User: The target is an Arm DNA-binding domain-containing protein from Pseudomonadota.

Target sequence: MLTDLQVRKLGPAEKPYKASDSAGLYLQVTPSGSKLWRMKYRFGGKEKLLSFGAYPEVSLSDARRVRDDTTQAETHPNRETRYIYGRRARG

Starting binder: EPPEVDIYAVYRALRRFKSPRFLGAIGRLVRADRRARRRAYRLLRRSPPGSPEAFERALRILQ

Folding the sequences together gives this model.
């Protein structure tokens, strides 16, 4: 798993490279020094790649939240979601 | 590559509505093209948070 410090200290290399967190989330570091959040997700049995912003505009904790919500959406595609702010009404 | 802020910006806008359809909206968001994401973002920004009708319109845009 990545730490905030690790993400901050990742520097560009001659080739793009990935720094993996977990559960399909990773940070792609480009030779220009951009740090792009990406994750694999599945839709209709097909694996697709999601790009959803750059560090530091999207923090490590924000990226993990997007991953968790996206994974939950993939796992339960038609399930109604009650936003949990202090409670969940699921049985 | 153009900034991917559209996905994260739309994600945050959707989340603010606290809709029971949020996960369905996320599924549509990740599959939508850039034009749909931008249109949904603009609609959500103009709308009062918690408006079910605004959220439903954003869902239709993201389809």
């Amino acid at each position: 798993m990545l730490t905030d410090l690790q993400v901050r200290k990742l520097g560009p290399a001659e080739k793009p490279y990935k720094a993996s967190d977990s559960a399909g989330l990773y940070l792609q570091v480009t030779p220009s020094g951009s740090k792009l959040w990406r994750m694999k997700y599945r839709f209709g049995g097909k694996e697709k790649l999601l790009s959803f912003g750059a560090y530091p505009e999207v923090s490590l904790s924000d990226a993990r939240r997007v991953r968790d919500d996206t994974t939950q959406a993939e796992t339960h595609p038609n399930r109604e979601t009650r936003y949990i702010y202090g409670r969940r009404a699921r049985g | 590559e153009p900034p991917e802020v559209d996905i994260y910006a739309v994600y945050r806008a959707l989340r603010r509505f606290k809709s029971p359809r949020f996960l369905g909206a996320i599924g549509r968001l990740v599959r939508a093209d850039r034009r749909a994401r931008r249109r949904a973002y603009r609609l959500l920004r103009r709308s009062p948070p918690g408006s079910p009708e605004a959220f439903e319109r954003a869902l239709r845009i993201l389809q």

Expert: Every structure and every effect on binding described here is computed, not measured.

User: What happens with I7N, Y8F and R31V in the binder?

Expert: Binder I7 rests against target L50 and F52, and binder R31 against target F43. Binder Y8 contacts target V58, D62 and V66, with a hydrogen bond to D62. Computed binding goes down sharply, so the starting design remains the parent, the design on which mutations are made. The variant has no reliable placement on the target. A polar asparagine probably suits the nonpolar L50 and F52 poorly, but the three effects cannot be separated.

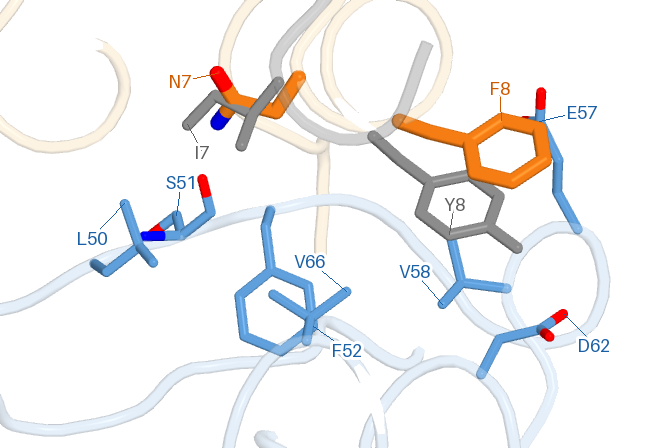
Y8F and I7N on the parent's pose near target L50, F52 and D62, with old side chains gray, new ones orange and target residues blue. These views use one predicted model apiece and draw its polar contacts as dashes; a bond that most other predictions lack is treated as absent in the text.

User: What about K18I alone?

Expert: Binder K18, in a loop, only grazes target Y85. The mutation is predicted to weaken binding greatly, leaving the binder's position uncertain. So slight a contact does not explain the loss, though lysine's charge or flexibility may matter.

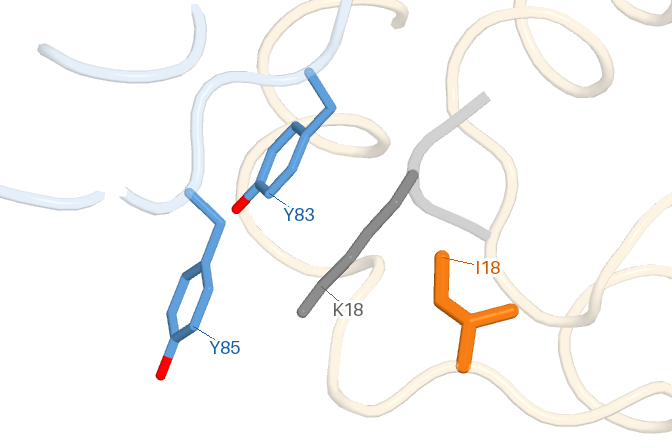
K18I on the parent's pose, beside target Y83 and Y85.

User: How do I7M, R15M and F22N fare together?

Expert: Binder I7 touches target L50 and F52, and binder F22 touches target D69. R15, in the binder's first helix, lies against the like-charged target R65 and hydrogen bonds to target Y83. Computed binding drops far below the parent's, with no dependable complex to inspect. Any of these altered contacts could be responsible.

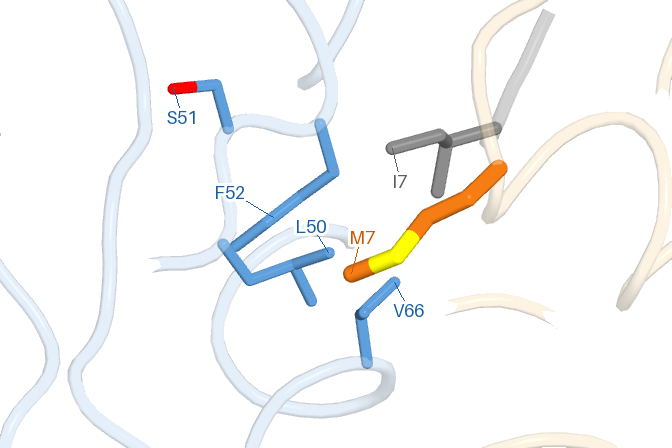
I7M on the parent's pose, near target L50, F52 and V66.

User: And R15V by itself?

Expert: This removes the positive charge beside target R65, along with the group that bonds to target Y83. It is predicted to weaken binding severely, and no clear binding mode emerges. Arginine's reach and polar tip may be worth more than any repulsion costs, and valine is also less favorable in a helix.

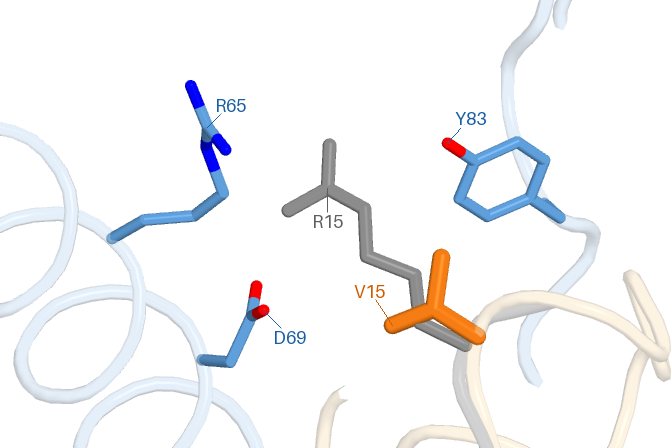
R15V on the parent's pose, with target R65, D69 and Y83.

User: What does G24R do?

Expert: G24, in the binder's second helix, just brushes target P77. Computed binding goes up, and this variant becomes the parent. The arginine hydrogen bonds to target N78, while binder Y11 loses its contact with target R65. The gain likely comes from a long polar side chain reaching a target loop that glycine could hardly engage.

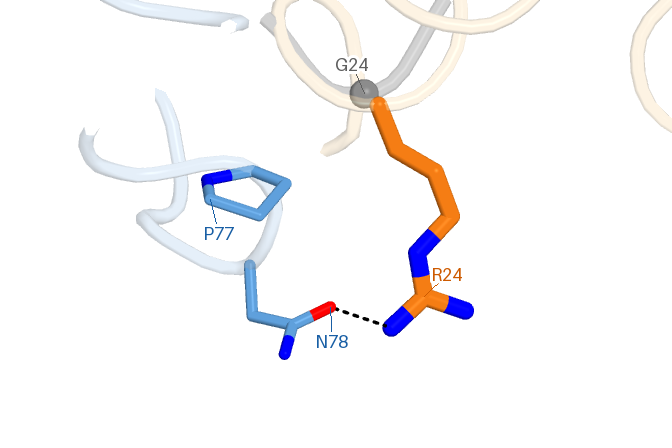
G24R beside target P77 and N78.

User: What about D6S, K18S and V30G?

Expert: Binder D6 has no lasting target contact, and binder K18 now leans on target Y83. Binder V30 sits against target Y41 and L50, its backbone hydrogen bonding to Y41. Computed binding falls steeply, and the binder cannot be placed with confidence. Glycine removes a nonpolar contact and may loosen the helix, though losing the lysine could matter as much.

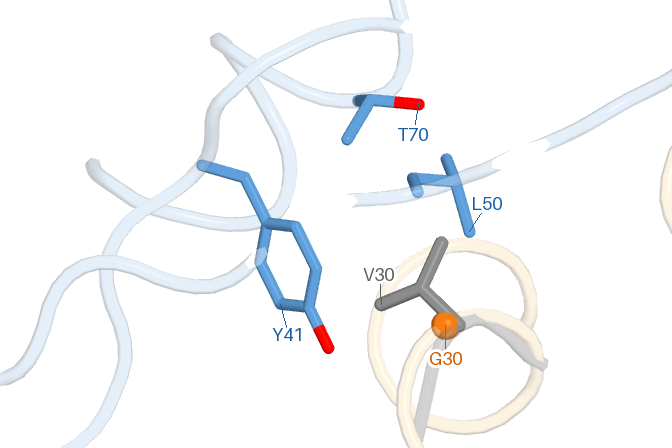
V30G on the parent's pose, near target Y41, L50 and T70.

User: Suppose the mutations are Y11V, P20N and G27M.

Expert: Binder Y11 contacts target V66 and D69, hydrogen bonding to the latter. Binder P20 shares a backbone hydrogen bond with target T81, and binder G27 skims target A73. The set is predicted to weaken binding greatly, and its contacts are unresolved. Valine cannot supply tyrosine's hydrogen bond, and asparagine may relax the loop, but neither effect is isolated.

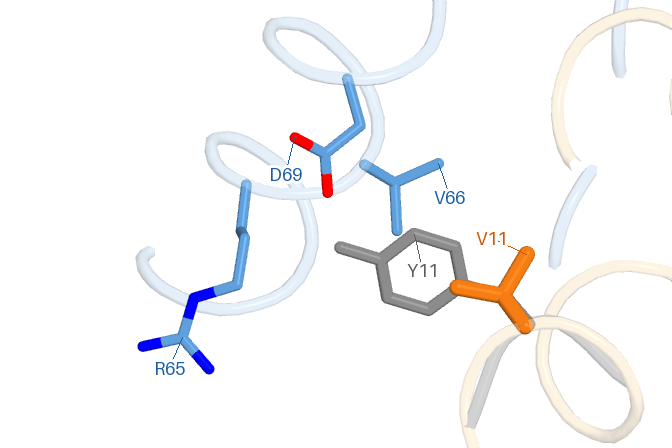
Y11V on the parent's pose, with target R65, V66 and D69.

User: How about Y8M, R15V and K18Y?

Expert: Binder Y8 meets target V58, D62 and V66, while binder R15 and K18 meet target R65 and Y83, respectively. Computed binding goes far down, without a trustworthy pose. R15V alone is damaging in the starting design, so it may be enough to account for this.

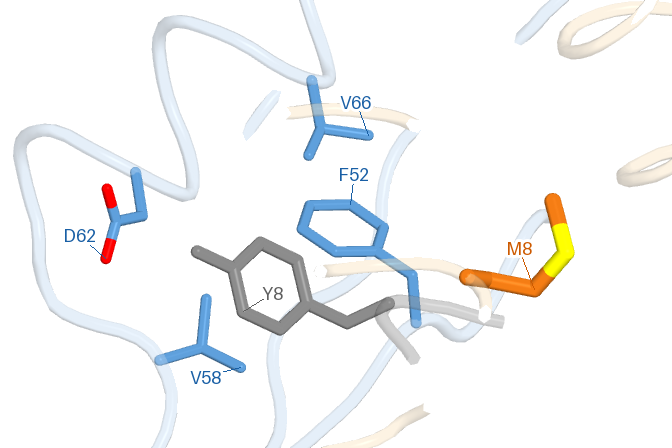
Y8M on the parent's pose, among target F52, V58, D62 and V66.

User: What if K18E reverses that loop charge?

Expert: The parent's lysine lies against target Y83. Glutamate is predicted to weaken binding by a wide margin, and the complex becomes uncertain. Since a nonpolar and an acidic replacement each fare poorly alone, the position seems to prefer a long, positively charged side chain.

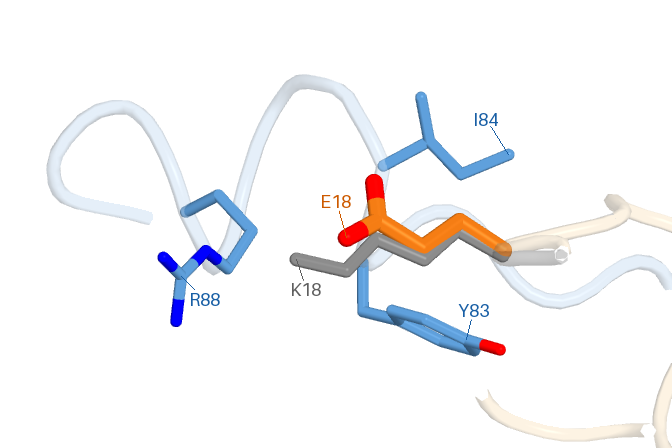
K18E on the parent's pose, near target Y83, I84 and R88.

User: And K18F, F22I and R31Y?

Expert: Binder K18, F22 and R31 touch target Y83, D69 and F43, respectively. There is a large fall in computed binding, and no convincing arrangement of the two chains. Removing the lysine is again a plausible cause, so this says little about the other two mutations.

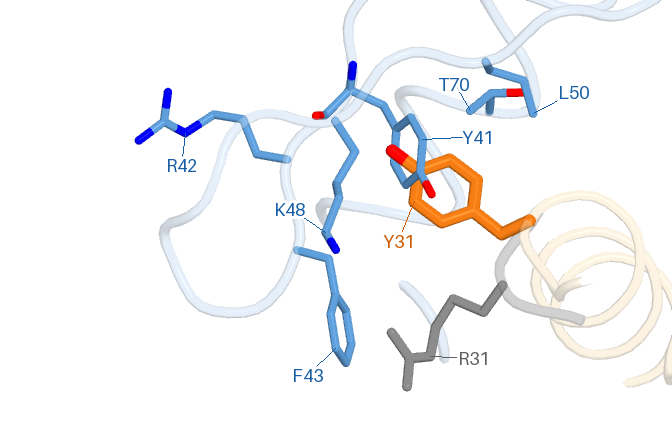
R31Y on the parent's pose, near target Y41, F43 and K48.

User: What comes of Y8V, K18S and P20A?

Expert: Binder Y8 contacts target V58 and V66 and bonds to D62. In the binder's loop, K18 meets target Y83 and P20 pairs with the backbone of target T81. Computed binding goes down heavily, with no settled position for the binder. Changing two residues of that loop may disrupt it, although valine could also unsettle the first helix.

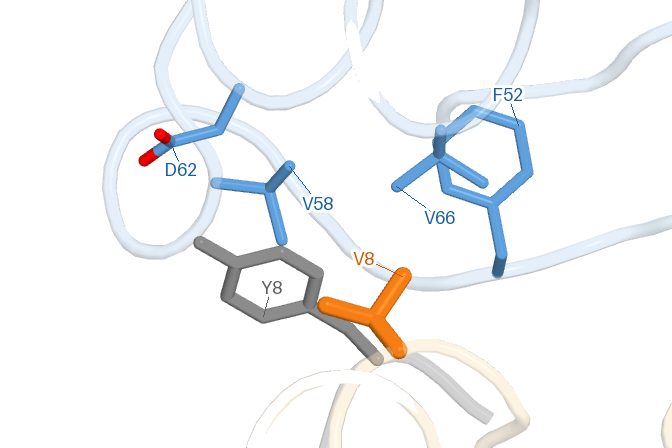
Y8V on the parent's pose, with target F52, V58, D62 and V66.

User: What does R37A do?

Expert: R37, in the binder's third helix, makes only glancing contact with target L50. The mutation is predicted to strengthen binding, and it joins G24R in the parent.

The alanine has no steady contact, but the interface shifts elsewhere. Binder P3 gains a backbone hydrogen bond with target L49, and binder E4 gains a salt bridge to target R38 and a hydrogen bond to target S51. Binder Y8 lets go of target D62, and binder V30 loses its bond to target Y41. Removing a bulky charged group may let the binder's N-terminal segment settle along the target strand.

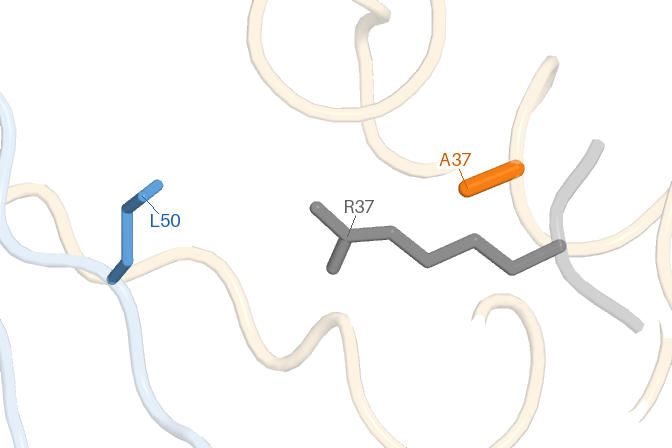
R37A beside target L50.

User: How does R15E fare?

Expert: Binder R15 still sits against the positive target R65, so glutamate would offer an opposite charge. Computed binding nevertheless drops sharply, and no reliable pose supports a salt bridge. The contacts do not explain why, but with valine also faring poorly, arginine appears to contribute something that this one charge pairing misses.

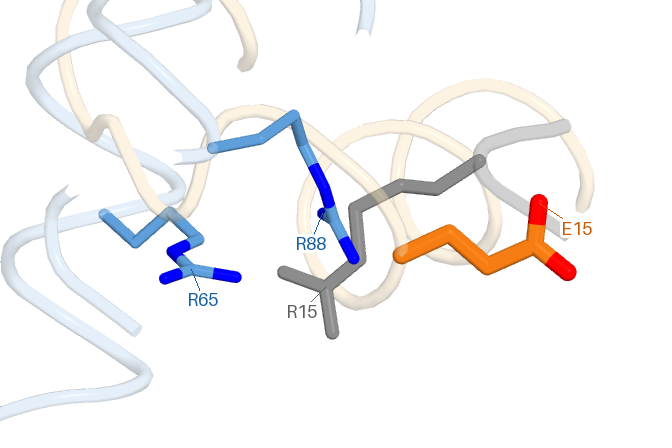
R15E on the parent's pose, with target R65 and R88.

User: What about Y8F, K18A and F22I?

Expert: Binder Y8 now rests on target F52, V58 and V66, binder K18 on target Y83, and binder F22 on target D69. Together the mutations are predicted to weaken binding greatly, leaving the docking in doubt. Phenylalanine keeps the ring at position 8, so the other two changes seem likelier causes.

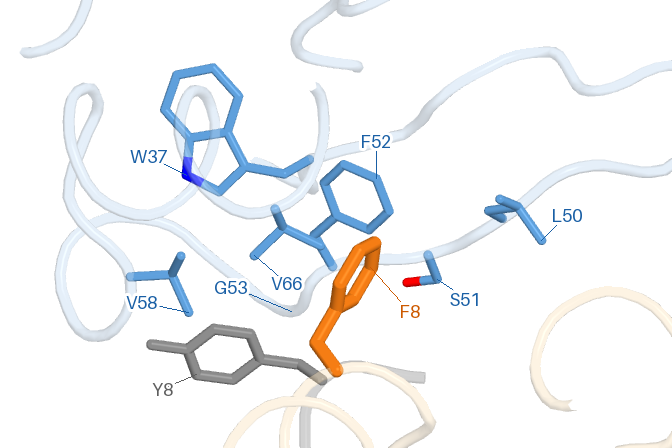
Y8F on the parent's pose, near target F52, V58 and V66.

User: And P3L, I7H and P20R?

Expert: These three binder residues make backbone hydrogen bonds with target L49, S51 and T81, respectively. The isoleucine also contacts target L50 and F52, and P20 touches target E80. Computed binding ends up much lower, with no well-defined complex. Replacing the prolines may loosen the backbone behind those bonds, and histidine is more polar than the isoleucine it replaces.

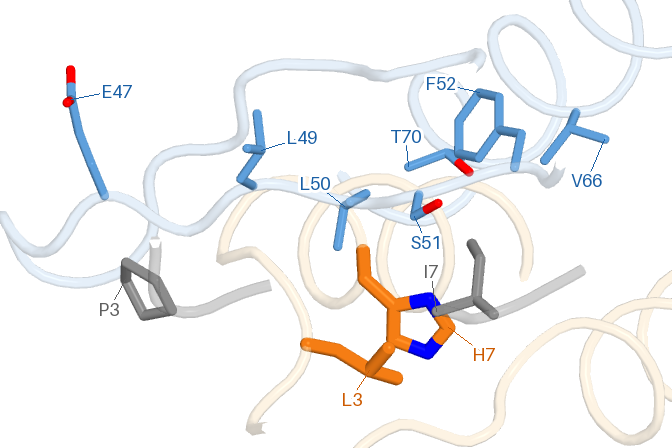
I7H and P3L on the parent's pose, along target L49, L50, S51 and F52.

User: What happens with D6S, Y8L and G27R?

Expert: Binder D6 now lies against target S51, binder Y8 covers target F52, V58 and V66, and binder G27 scarcely reaches target A73. Computed binding goes up, and all three mutations pass into the parent.

Binder S6 only brushes target S51, and binder L8 keeps just the contact with target F52. Binder R27 lies across target A73 and P77. Nearby, binder L23 gains contact with target P77, and binder R31 hydrogen bonds to target Y41. The added contact along the second helix may drive the gain, but no variant tests these mutations singly.

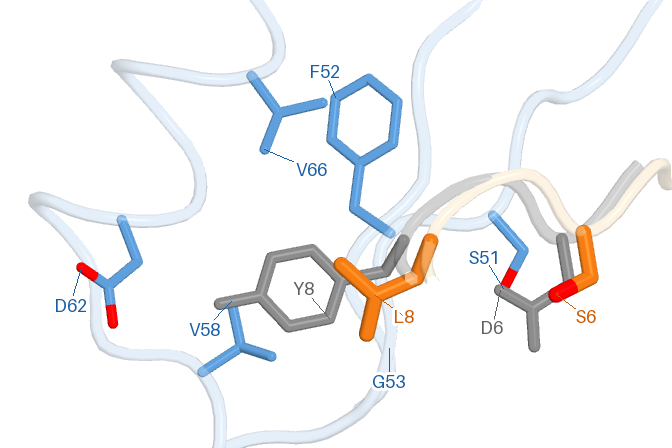
Y8L and D6S near target S51, F52, V58 and V66.

User: How about P2E, I7L and R24E?

Expert: Binder P2 rests along target E47, K48 and L49. Binder I7 contacts target L50 and F52 and pairs with the S51 backbone. Binder R24 bonds to target N78 and, backbone to backbone, to target P77. The combination is predicted to weaken binding severely, and its new contacts cannot be read reliably. Glutamate may be repelled by target E47 at position 2 or lose the N78 bond at position 24, and leucine's different shape could contribute.

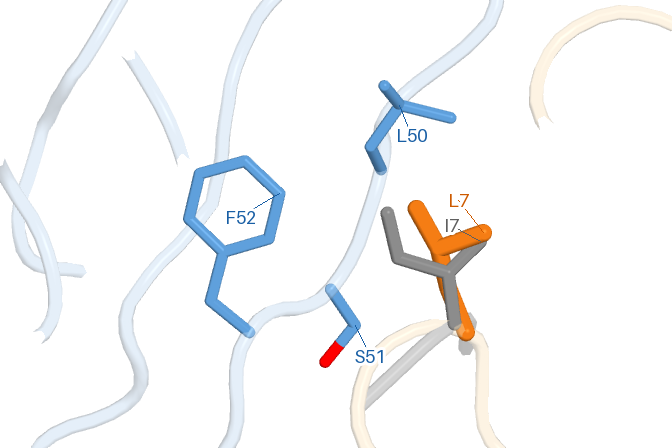
I7L on the parent's pose, beside target L50, S51 and F52.

User: And P20A alone?

Expert: Binder P20 sits against target E80 and shares a backbone hydrogen bond with target T81. Computed binding goes down a long way. Alanine only grazes those two residues, and distant binder P2 loses its contacts with target E47, K48 and L49, although binder V30 regains its backbone bond to target Y41. Proline's ring probably holds the loop in a shape that positions the wider interface, which fits the losses in every variant that replaces it.

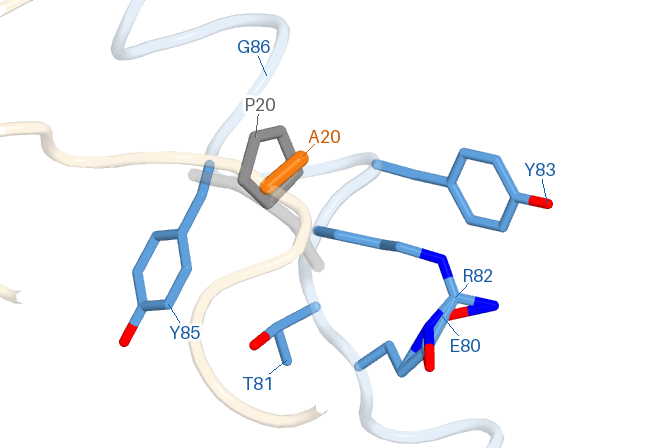
P20A near target E80, T81 and Y83.

User: Which design ranks best overall, and what does this target want from a binder?

Expert: The best carries D6S, Y8L, G24R, G27R and R37A, with computed binding far above the start's and a confidently predicted interface.

Its sequence: EPPEVSILAVYRALRRFKSPRFLRAIRRLVRADRRAARRAYRLLRRSPPGSPEAFERALRILQ

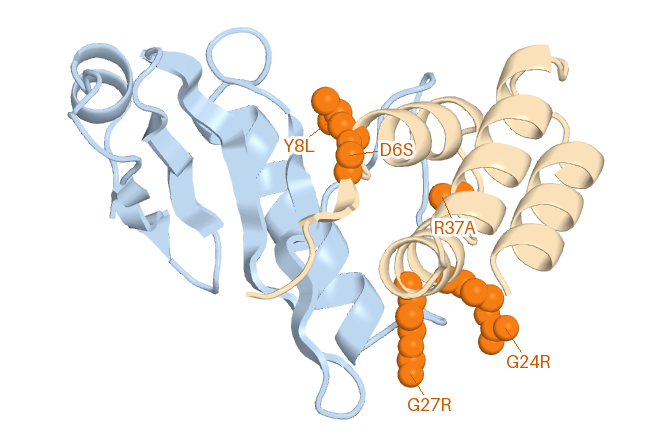
The whole final complex, with the target pale blue, the binder pale orange and side chains that differ from the start as orange spheres.

The predictions favor an N-terminal segment that runs along the target strand. Binder P3, V5 and I7 make backbone bonds there with target L49 and S51, while acidic binder E4 pairs with target R38. Nonpolar binder residues I7, L8 and V30 cover the target patch of Y41, L50 and F52, and position 8 need not be aromatic.

Against the target helix, the modelled interface uses bulky binder residues Y11, F22, L23 and I26, with the tyrosine bonding to target D69. Long, positive side chains suit the second helix: binder R24 reaches target N78, binder R27 lies on target A73 and P77, and binder R31 contacts target Y41 and F43 and forms a salt bridge with target E74. At binder position 37, a small alanine is favored over arginine.

The clearest changes to avoid are replacing binder R15, K18 or the rigid P20, since single mutations at each sharply lower computed binding. The predictions also favor keeping binder I7, Y11, F22 and V30, though that evidence comes only from combined mutations.